# A nanobody at the strands and helix of a HicB antitoxin

The starting design is a 126-residue nanobody set against a HicB family antitoxin from Chromatium okenii.

Target sequence: MNTMIYRGYTAHVEYDERDQILFGRVLGIKAIIGFHGETVAELRQDFENAIDFMIEDCHKNGKNPEQPVDGKIMLDVPPEVHGAVLVAVQTAGTSLNQWAAKEPLIYLMFSTLPF

Starting nanobody: DVQLVESGGGLVQAGGSLRVSCAASGRISRAYIMGWFRQAPGKEREFVAAIIWGDGSTYYADSVKGRFTISRDSAKNTVYLQMNSLKPEDTAVYYCAAGGYFDPDTGTVSDRDAYWGQGTQVTVSS

Backbone model:
Amino acid sequence: MNTMIYRGYTAHVEYDERDQILFGRVLGIKAIIGFHGETVAELRQDFENAIDFMIEDCHKNGKNPEQPVDGKIMLDVPPEVHGAVLVAVQTAGTSLNQWAAKEPLIYLMFSTLPF
Amino acid sequence: DVQLVESGGGLVQAGGSLRVSCAASGRISRAYIMGWFRQAPGKEREFVAAIIWGDGSTYYADSVKGRFTISRDSAKNTVYLQMNSLKPEDTAVYYCAAGGYFDPDTGTVSDRDAYWGQGTQVTVSS
């Protein structure tokens, strides 16, 4: 996974061959935050500065920063998938949350379904 | 090191169309957001539309959805705002902006590397 994490915020990072530079974008919030660097160290520093800036800007404007991902997702699934998941959860003797958290492949498969 | 130059503003009758352009000098990072803001006399500057340079994702203020279209031409380092079905309340100075941070709820563009153009006047007569 090509990600960085700072203060609970996750960013996706990539290498841009055209410009021979690393760049990233913060995930999971409405604000759009980009950053870049020529080395991993510079990239991470720019990422951390961008997050610190967003939080400071929100405070200056009297608003709460968007929270980072909190581990909650909402999925719209076909009824037959919903029924199969409920059966699997009952068979495993656990809760939906525990079942989904233990099965990261199932989570990743849902994220690849058309939305 | 990015300079933004707007063009294409003018006078148009209500119901008409106009396209404004923003040419950027220098390289625009795939992480940058380019956008359009506007300011009418006596009002605060407000967000109009934004486009993420790297993937082309677009965002619009509710007041312009369905009427305005933002687009980009990567080869020309240019962002366009096609404005259709214009209304007198669209009258404003339209500003192009580019930066690494954009909050669509407030229209805030980051001052970290935020660049602003000089603005182009759009006037819609009734």

Residues are numbered sequentially along each chain, without an antibody scheme. Every structure and effect described here is a computational prediction, not a measurement.

The nanobody's CDR3 runs along a target strand, with G100 and F102 forming backbone hydrogen bonds to the target's G34 and I32, and reaches a helix carrying D46, F53 and M54. CDR1 lies across the target's D19, F23 and H36, while CDR2 meets its R25 and I32. Each design below modifies the current lead, the best so far, and is compared with it.

## CDR2 and the target's strands

The first design changes D to Y at position 55 and Y to N at position 59. D55 forms a salt bridge with the target's R25, and Y59 rests on its I32. Our calculations indicate that the pair is neutral toward complex formation, so the starting design remains the lead. Y55 hydrogen-bonds to the target's H12 and spreads over E14, F23 and R25, perhaps just repaying the lost salt bridge. N59 still reaches I32.

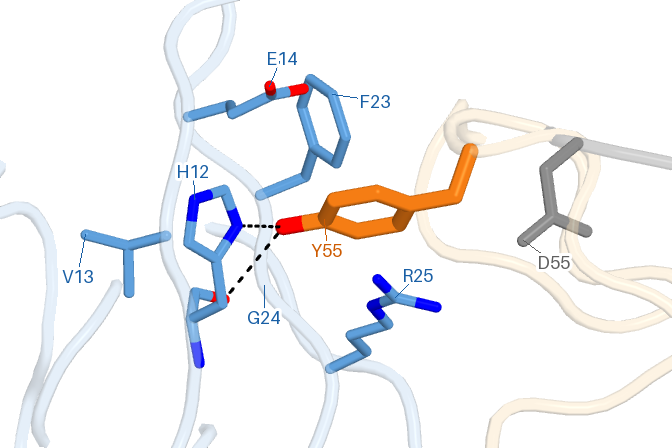
D to Y at position 55 near the target's H12, E14, F23 and R25, with the old side chain gray, the new one orange and target residues blue. Only one of the repeated predictions is pictured each time, with dashes for its possible hydrogen bonds; the text goes by what most predictions agree on, which may be fewer bonds.

Next come R to Y at position 27, I to V at 52 and G to R at 100. R27 pairs with the target's D19, I52 touches its I32, and G100 bonds to its G34 backbone. In silico, affinity improves, and this becomes the current lead. Y27 lies against the target's D19 and I21, and V52 against R25 and I32. R100 keeps the backbone bond while adding a hydrogen bond to H36 and a salt bridge to D46. Filling the space beside a glycine is a plausible gain, though the three effects cannot be separated.

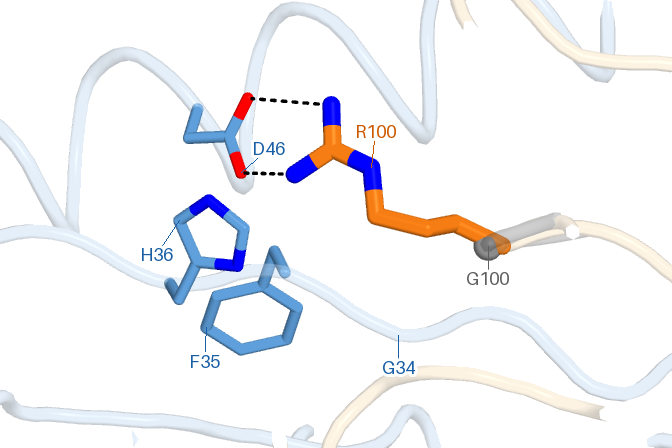
G to R at position 100, with the target's G34, F35, H36 and D46.

## CDR1 and the middle of CDR3

Y returns to R at position 27, alongside S to N at 110. Y27 touches the target's D19 and I21, and S110 its F53. The pair seems favorable to predicted binding, and both are carried forward. R27 regains the salt bridge with the target's D19 and bonds to the backbone of R18, despite their like charges. N110 stays on F53. Either substitution could be responsible.

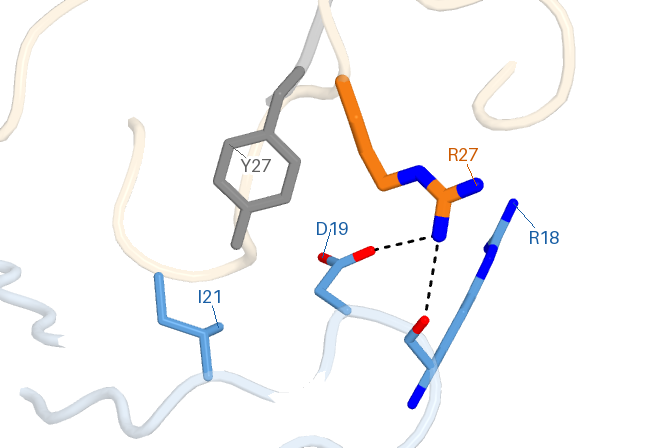
Y to R at position 27, with the target's R18, D19 and I21.

The next design has Y to L at position 32, P to L at 104 and D to G at 105. Y32 contacts the target's H36, P104 sits against its K30, and D105 forms a salt bridge with that lysine. Predicted binding deteriorates sharply, and the lead stands. No reliable placement emerges. Swapping out a rigid proline and adding a flexible glycine may loosen CDR3, besides removing a charge pair.

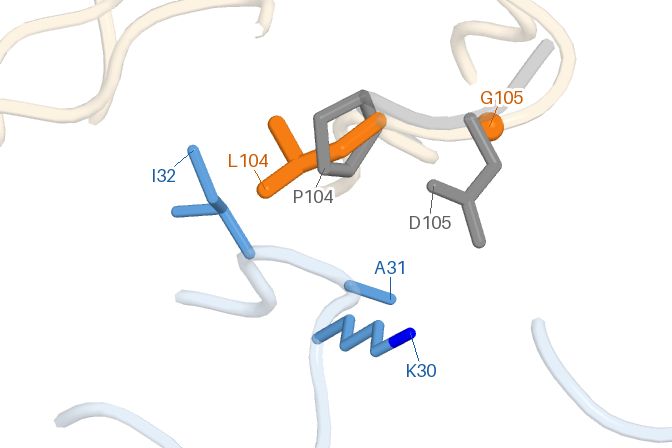
P to L at position 104 and D to G at 105, with the target's K30, A31 and I32.

Another design takes I to F at position 33, which touches the target's I32, and P to I at 104, beside its K30. With both made, binding is likely to be comparable, and neither is kept. F33 holds the I32 contact while I104 only grazes K30. Small gains elsewhere, including a hydrogen bond from the binder's S57 to the target's R25, may compensate.

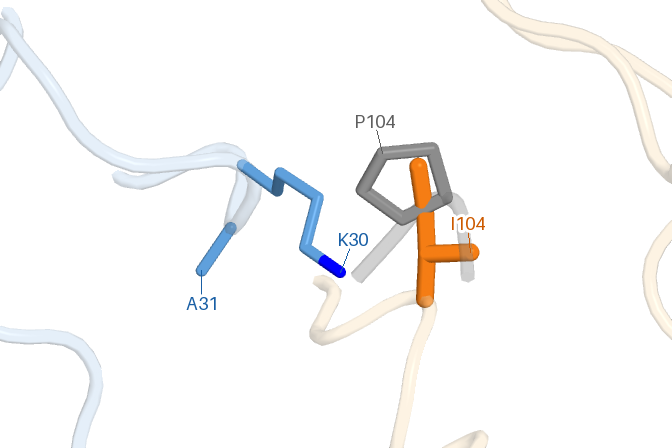
P to I at position 104, with the target's K30 and A31.

Now S goes to A at position 29, F to L at 102 and D to G at 103. S29 hydrogen-bonds to the target's H36, F102 bonds to its I32 backbone, and D103 brushes its A31. The modelled hold is much weaker, so the lead stays. L102 keeps the backbone bond, but the nanobody shifts: A29 moves to the target's D19, and R27 loses its salt bridge there. The serine hydroxyl may help position CDR1, though the CDR3 substitutions could also cause the slip.

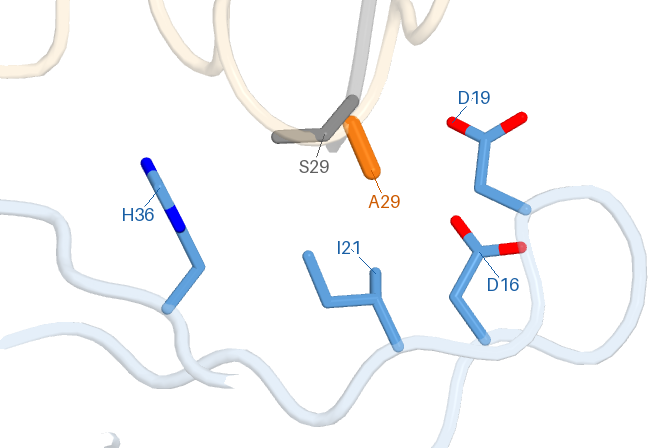
S to A at position 29, with the target's D16, D19, I21 and H36.

R to S at position 30 is tested alone. R30 forms a salt bridge with the target's E14 and lies on F23. Our calculations indicate that this disfavors complex formation, and it is dropped. S30 finds hydrogen bonds to the target's D16 and D19, but the E14 pairing goes, as does the bond from the binder's S29 to H36. This acidic patch appears to prefer a long, positive side chain.

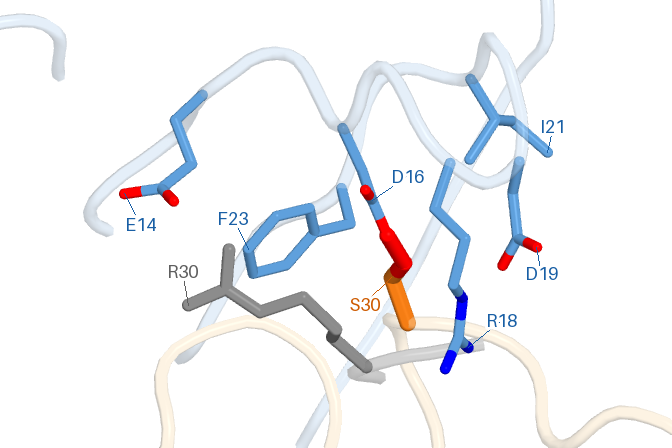
R to S at position 30, with the target's E14, D16, D19 and F23.

## The helix face and the H36 strand

Another single substitution is R to Y at position 112. In the current lead, R112 sits near the target's K60, a like charge. In silico, affinity improves greatly, making this the new lead. Y112 hydrogen-bonds to the target's D46 and lies along N49, A50 and F53. Tyrosine probably suits this helix because its ring covers a nonpolar patch while its hydroxyl can reach an acid, and the repulsion is gone too.

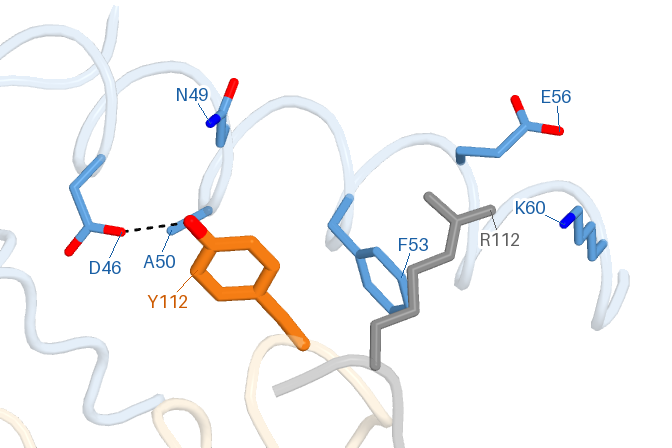
R to Y at position 112, with the target's D46, N49, A50, F53 and K60.

Y to S at position 32 replaces a ring that only skims the target's H36. It seems strongly unfavorable to predicted binding and is not kept. S32 makes no lasting contact, the nanobody shifts, and its S29 lets go of H36. The tyrosine's slight contact hardly explains such a loss, so it may instead support the shape of CDR1.

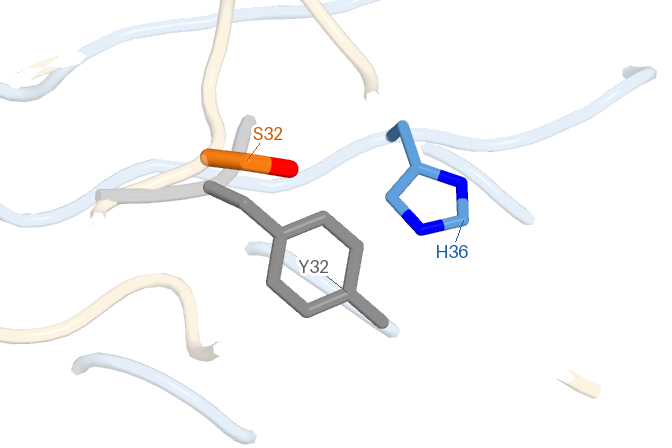
Y to S at position 32, with the target's H36.

The next design combines V to I at position 52, Y to P at 101 and Y to F at 112. V52 touches the target's I32, Y101 its A31, I33 and M54, and Y112 the helix from D46 to F53. Predicted binding deteriorates steeply, leaving the lead in place. The complex cannot be modelled with confidence. Proline could distort the backbone between two strand-pairing residues, and phenylalanine lacks the hydroxyl for D46, but neither effect is isolated.

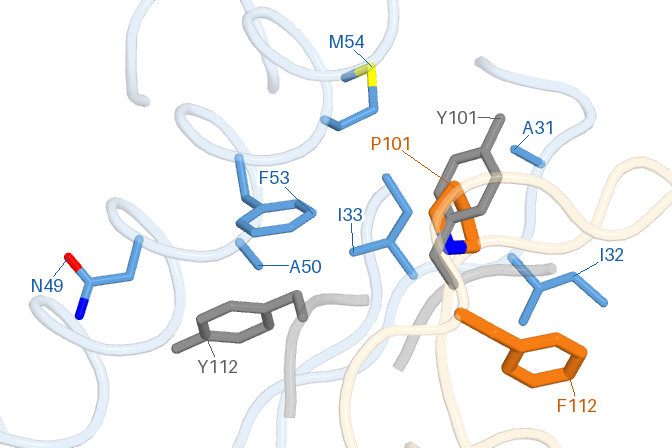
Y to F at position 112 and Y to P at 101, laid onto the earlier design's pose, with the target's A31, I33, A50, F53 and M54.

## CDR3 along the strand edge

Here R becomes T at position 100 and F becomes Y at 102. R100 engages the target's G34, H36 and D46, and F102 bonds to its I32 backbone. With these substitutions, binding is likely to be far poorer, so both are set aside. The backbone bonds survive, but T100 reaches neither H36 nor D46. Losing that reach is the likelier cause, though Y102 may contribute.

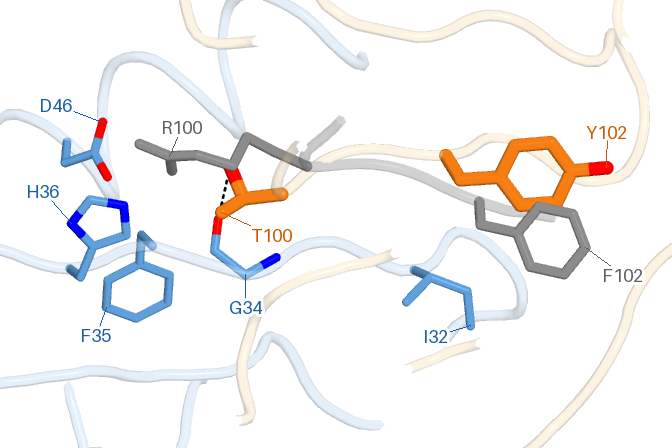
R to T at position 100 and F to Y at 102, with the target's I32, G34, H36 and D46.

F to K at position 102 comes with N to W at 110. F102 pairs with the target's I32 backbone, and N110 rests on its F53. The predicted hold is much weaker, and the lead is unchanged. K102 keeps the backbone bond, W110 finds no stable contact, and R100 loses its hydrogen bond to the target's H36. Tryptophan may be too bulky here, or the phenylalanine may brace the loop.

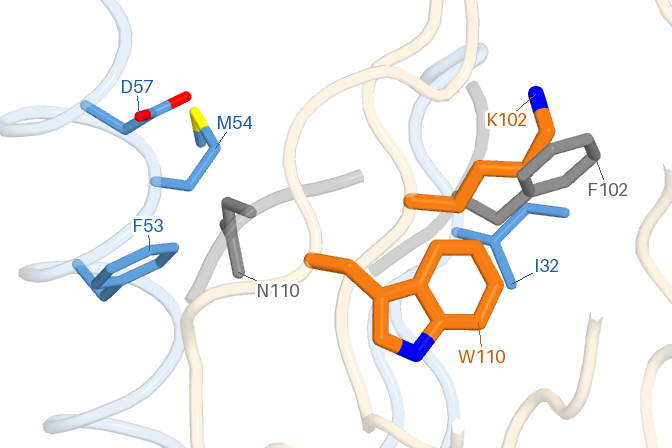
F to K at position 102 and N to W at 110, with the target's I32, F53, M54 and D57.

The following design has R to Y at position 30, R to M at 100 and Y to F at 101. The arginines form salt bridges with the target's E14 and D46 respectively, and Y101 touches its A31, I33 and M54. Our calculations indicate that the set strongly disfavors complex formation, and it is discarded. Y30 and M100 still lie against the target, and F101 meets its I33, F53 and M54. Both salt bridges vanish, however, suggesting that surface coverage cannot replace them.

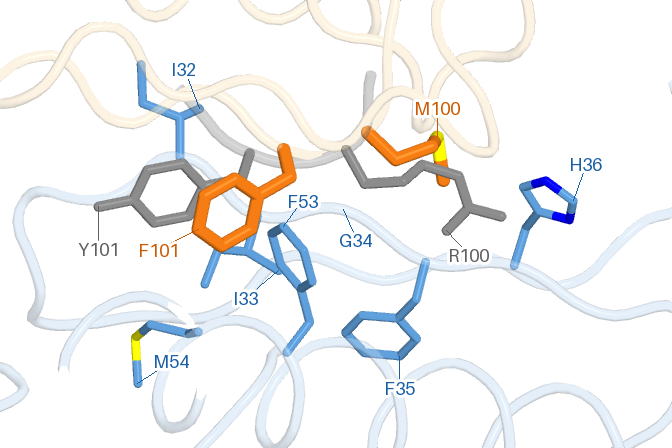
R to M at position 100 and Y to F at 101, with the target's I33, G34, H36, F53 and M54.

## Between strand and helix

Next are A to G at position 31, Y to R at 101 and D to S at 105. The binder's A31 nestles against the target's G34, F35 and H36, Y101 against its A31, I33 and M54, and D105 pairs with its K30. In silico, affinity declines sharply, so the lead holds. No dependable pose is found. A charge in the nonpolar site around position 101 is probably costly, as may be the lost methyl group and salt bridge.

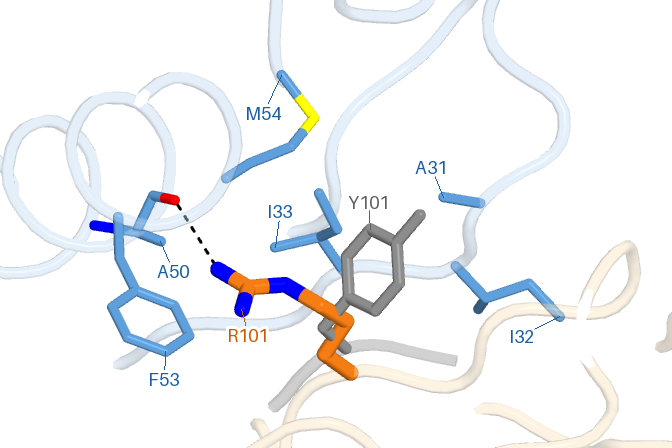
Y to R at position 101, with the target's A31, I33, A50, F53 and M54.

Another design makes R to L at position 30, Y to V at 59 and Y to M at 101. R30 pairs with the target's E14, Y59 rests on its I32, and Y101 spans its A31, I33 and M54. The trio seems very unfavorable to predicted binding and is not adopted. M101 fits among the target's I33, A50, F53 and M54, but L30 cannot pair with E14 and V59 falls away from I32. Those losses may outweigh a reasonable fit at 101.

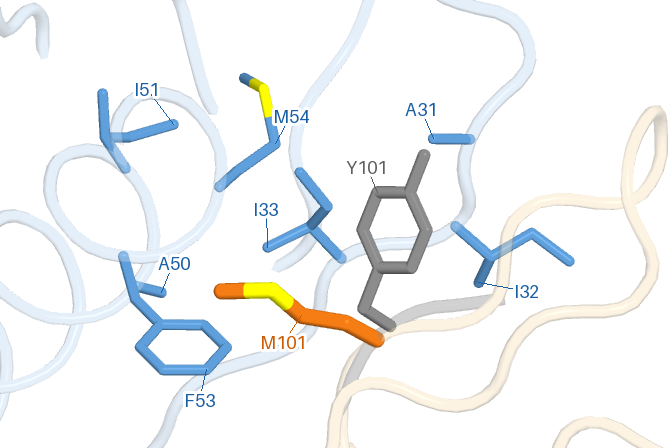
Y to M at position 101, with the target's I33, A50, F53 and M54.

Two reversions follow, V to I at position 52 and Y to R at 112. V52 touches the target's I32, while Y112 bonds to its D46 and covers N49, A50 and F53. Predicted binding deteriorates greatly, and the lead keeps both residues. I52 preserves its contact, whereas R112 has no consistent partner. Given the earlier single substitution at 112, the lost tyrosine probably explains most of the drop.

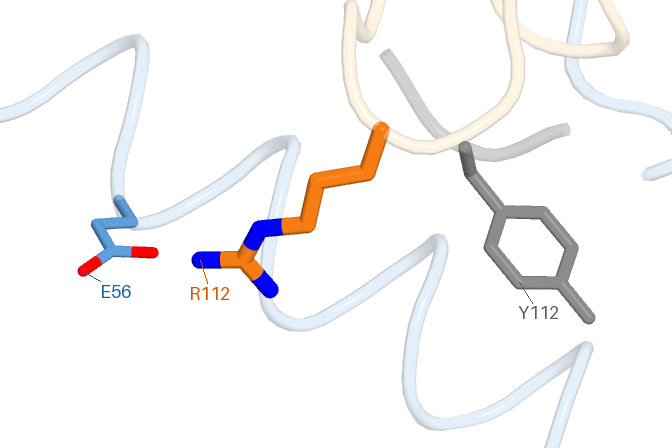
Y to R at position 112 near the target's E56, with the old binder laid onto the new pose.

Now R goes to K at position 100, Y to T at 101 and D to P at 105. R100 engages the target's G34, H36 and D46, Y101 its A31, I33 and M54, and D105 its K30. If these are made, binding is likely to be much poorer, so the lead remains. K100 retains the D46 salt bridge without the H36 hydrogen bond, T101 hardly reaches the target, and P105 touches K30 with no charge to offer. The underfilled site at 101 is a plausible contributor.

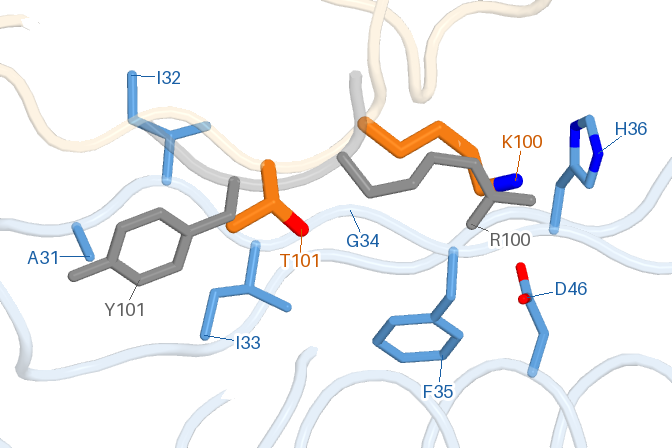
R to K at position 100 and Y to T at 101, with the target's I32, I33, G34, H36 and D46.

P to I at position 104 is then tried alone, replacing the proline that rests on the target's K30. The predicted hold is far weaker, and the substitution is dropped. No trustworthy pose results. Proline may stiffen this loop, yet the same substitution was tolerated alongside F33 in an earlier lead. The contacts do not explain the difference, so its cost may depend on the surrounding sequence.

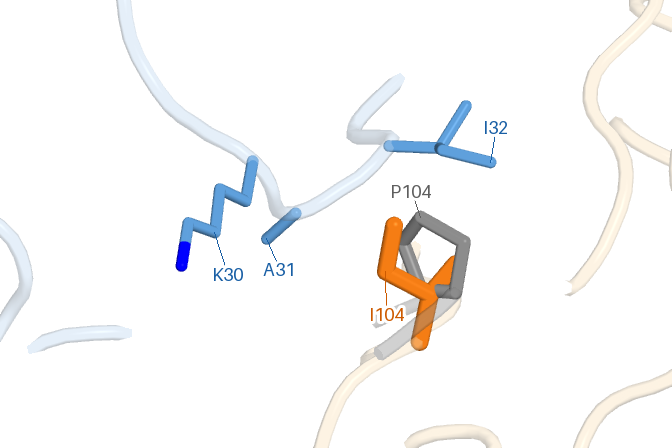
P to I at position 104, with the target's K30, A31 and I32.

## What the target wants

The best design overall is the lead that introduced Y112, predicted to bind far better than the start. It carries I to V at position 52, G to R at 100, S to N at 110 and R to Y at 112.

Final nanobody: DVQLVESGGGLVQAGGSLRVSCAASGRISRAYIMGWFRQAPGKEREFVAAIVWGDGSTYYADSVKGRFTISRDSAKNTVYLQMNSLKPEDTAVYYCAAGRYFDPDTGTVNDYDAYWGQGTQVTVSS

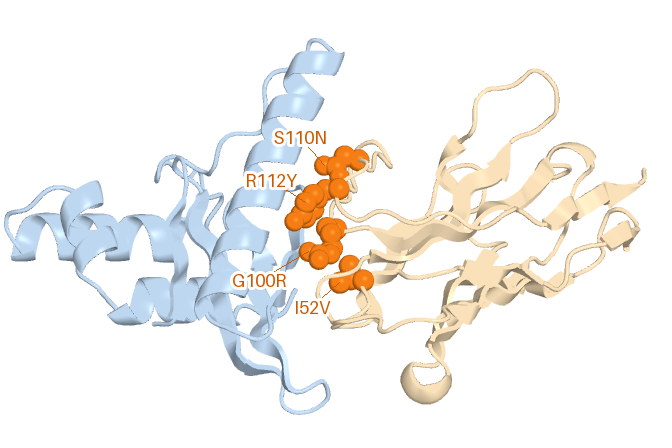
The whole final complex, with the target pale blue, the binder pale orange and side chains that differ from the start as orange spheres.

The predictions favor a CDR3 that pairs its backbone with the target's G34 and I32 through positions 100 and 102, then fills the neighboring surface with side chains. The clearest preference is for tyrosine over arginine at 112, covering the target's helix and bonding to D46. Arginine at 100 reaches both H36 and D46, and tyrosine at 101 fills the nonpolar site by the target's I33 and M54, although those positions were only varied in combination.

In CDR1, the predictions favor arginine at 30 for the target's E14 and tyrosine at 32, probably for loop shape. More tentatively, they support keeping the binder's S29 and A31 against H36, F102 on the strand, and P104 and D105 beside K30. They argue against shrinking side chains at 30, 32, 100 or 101, putting a charge or proline at 101, and trading salt bridges for nonpolar contact.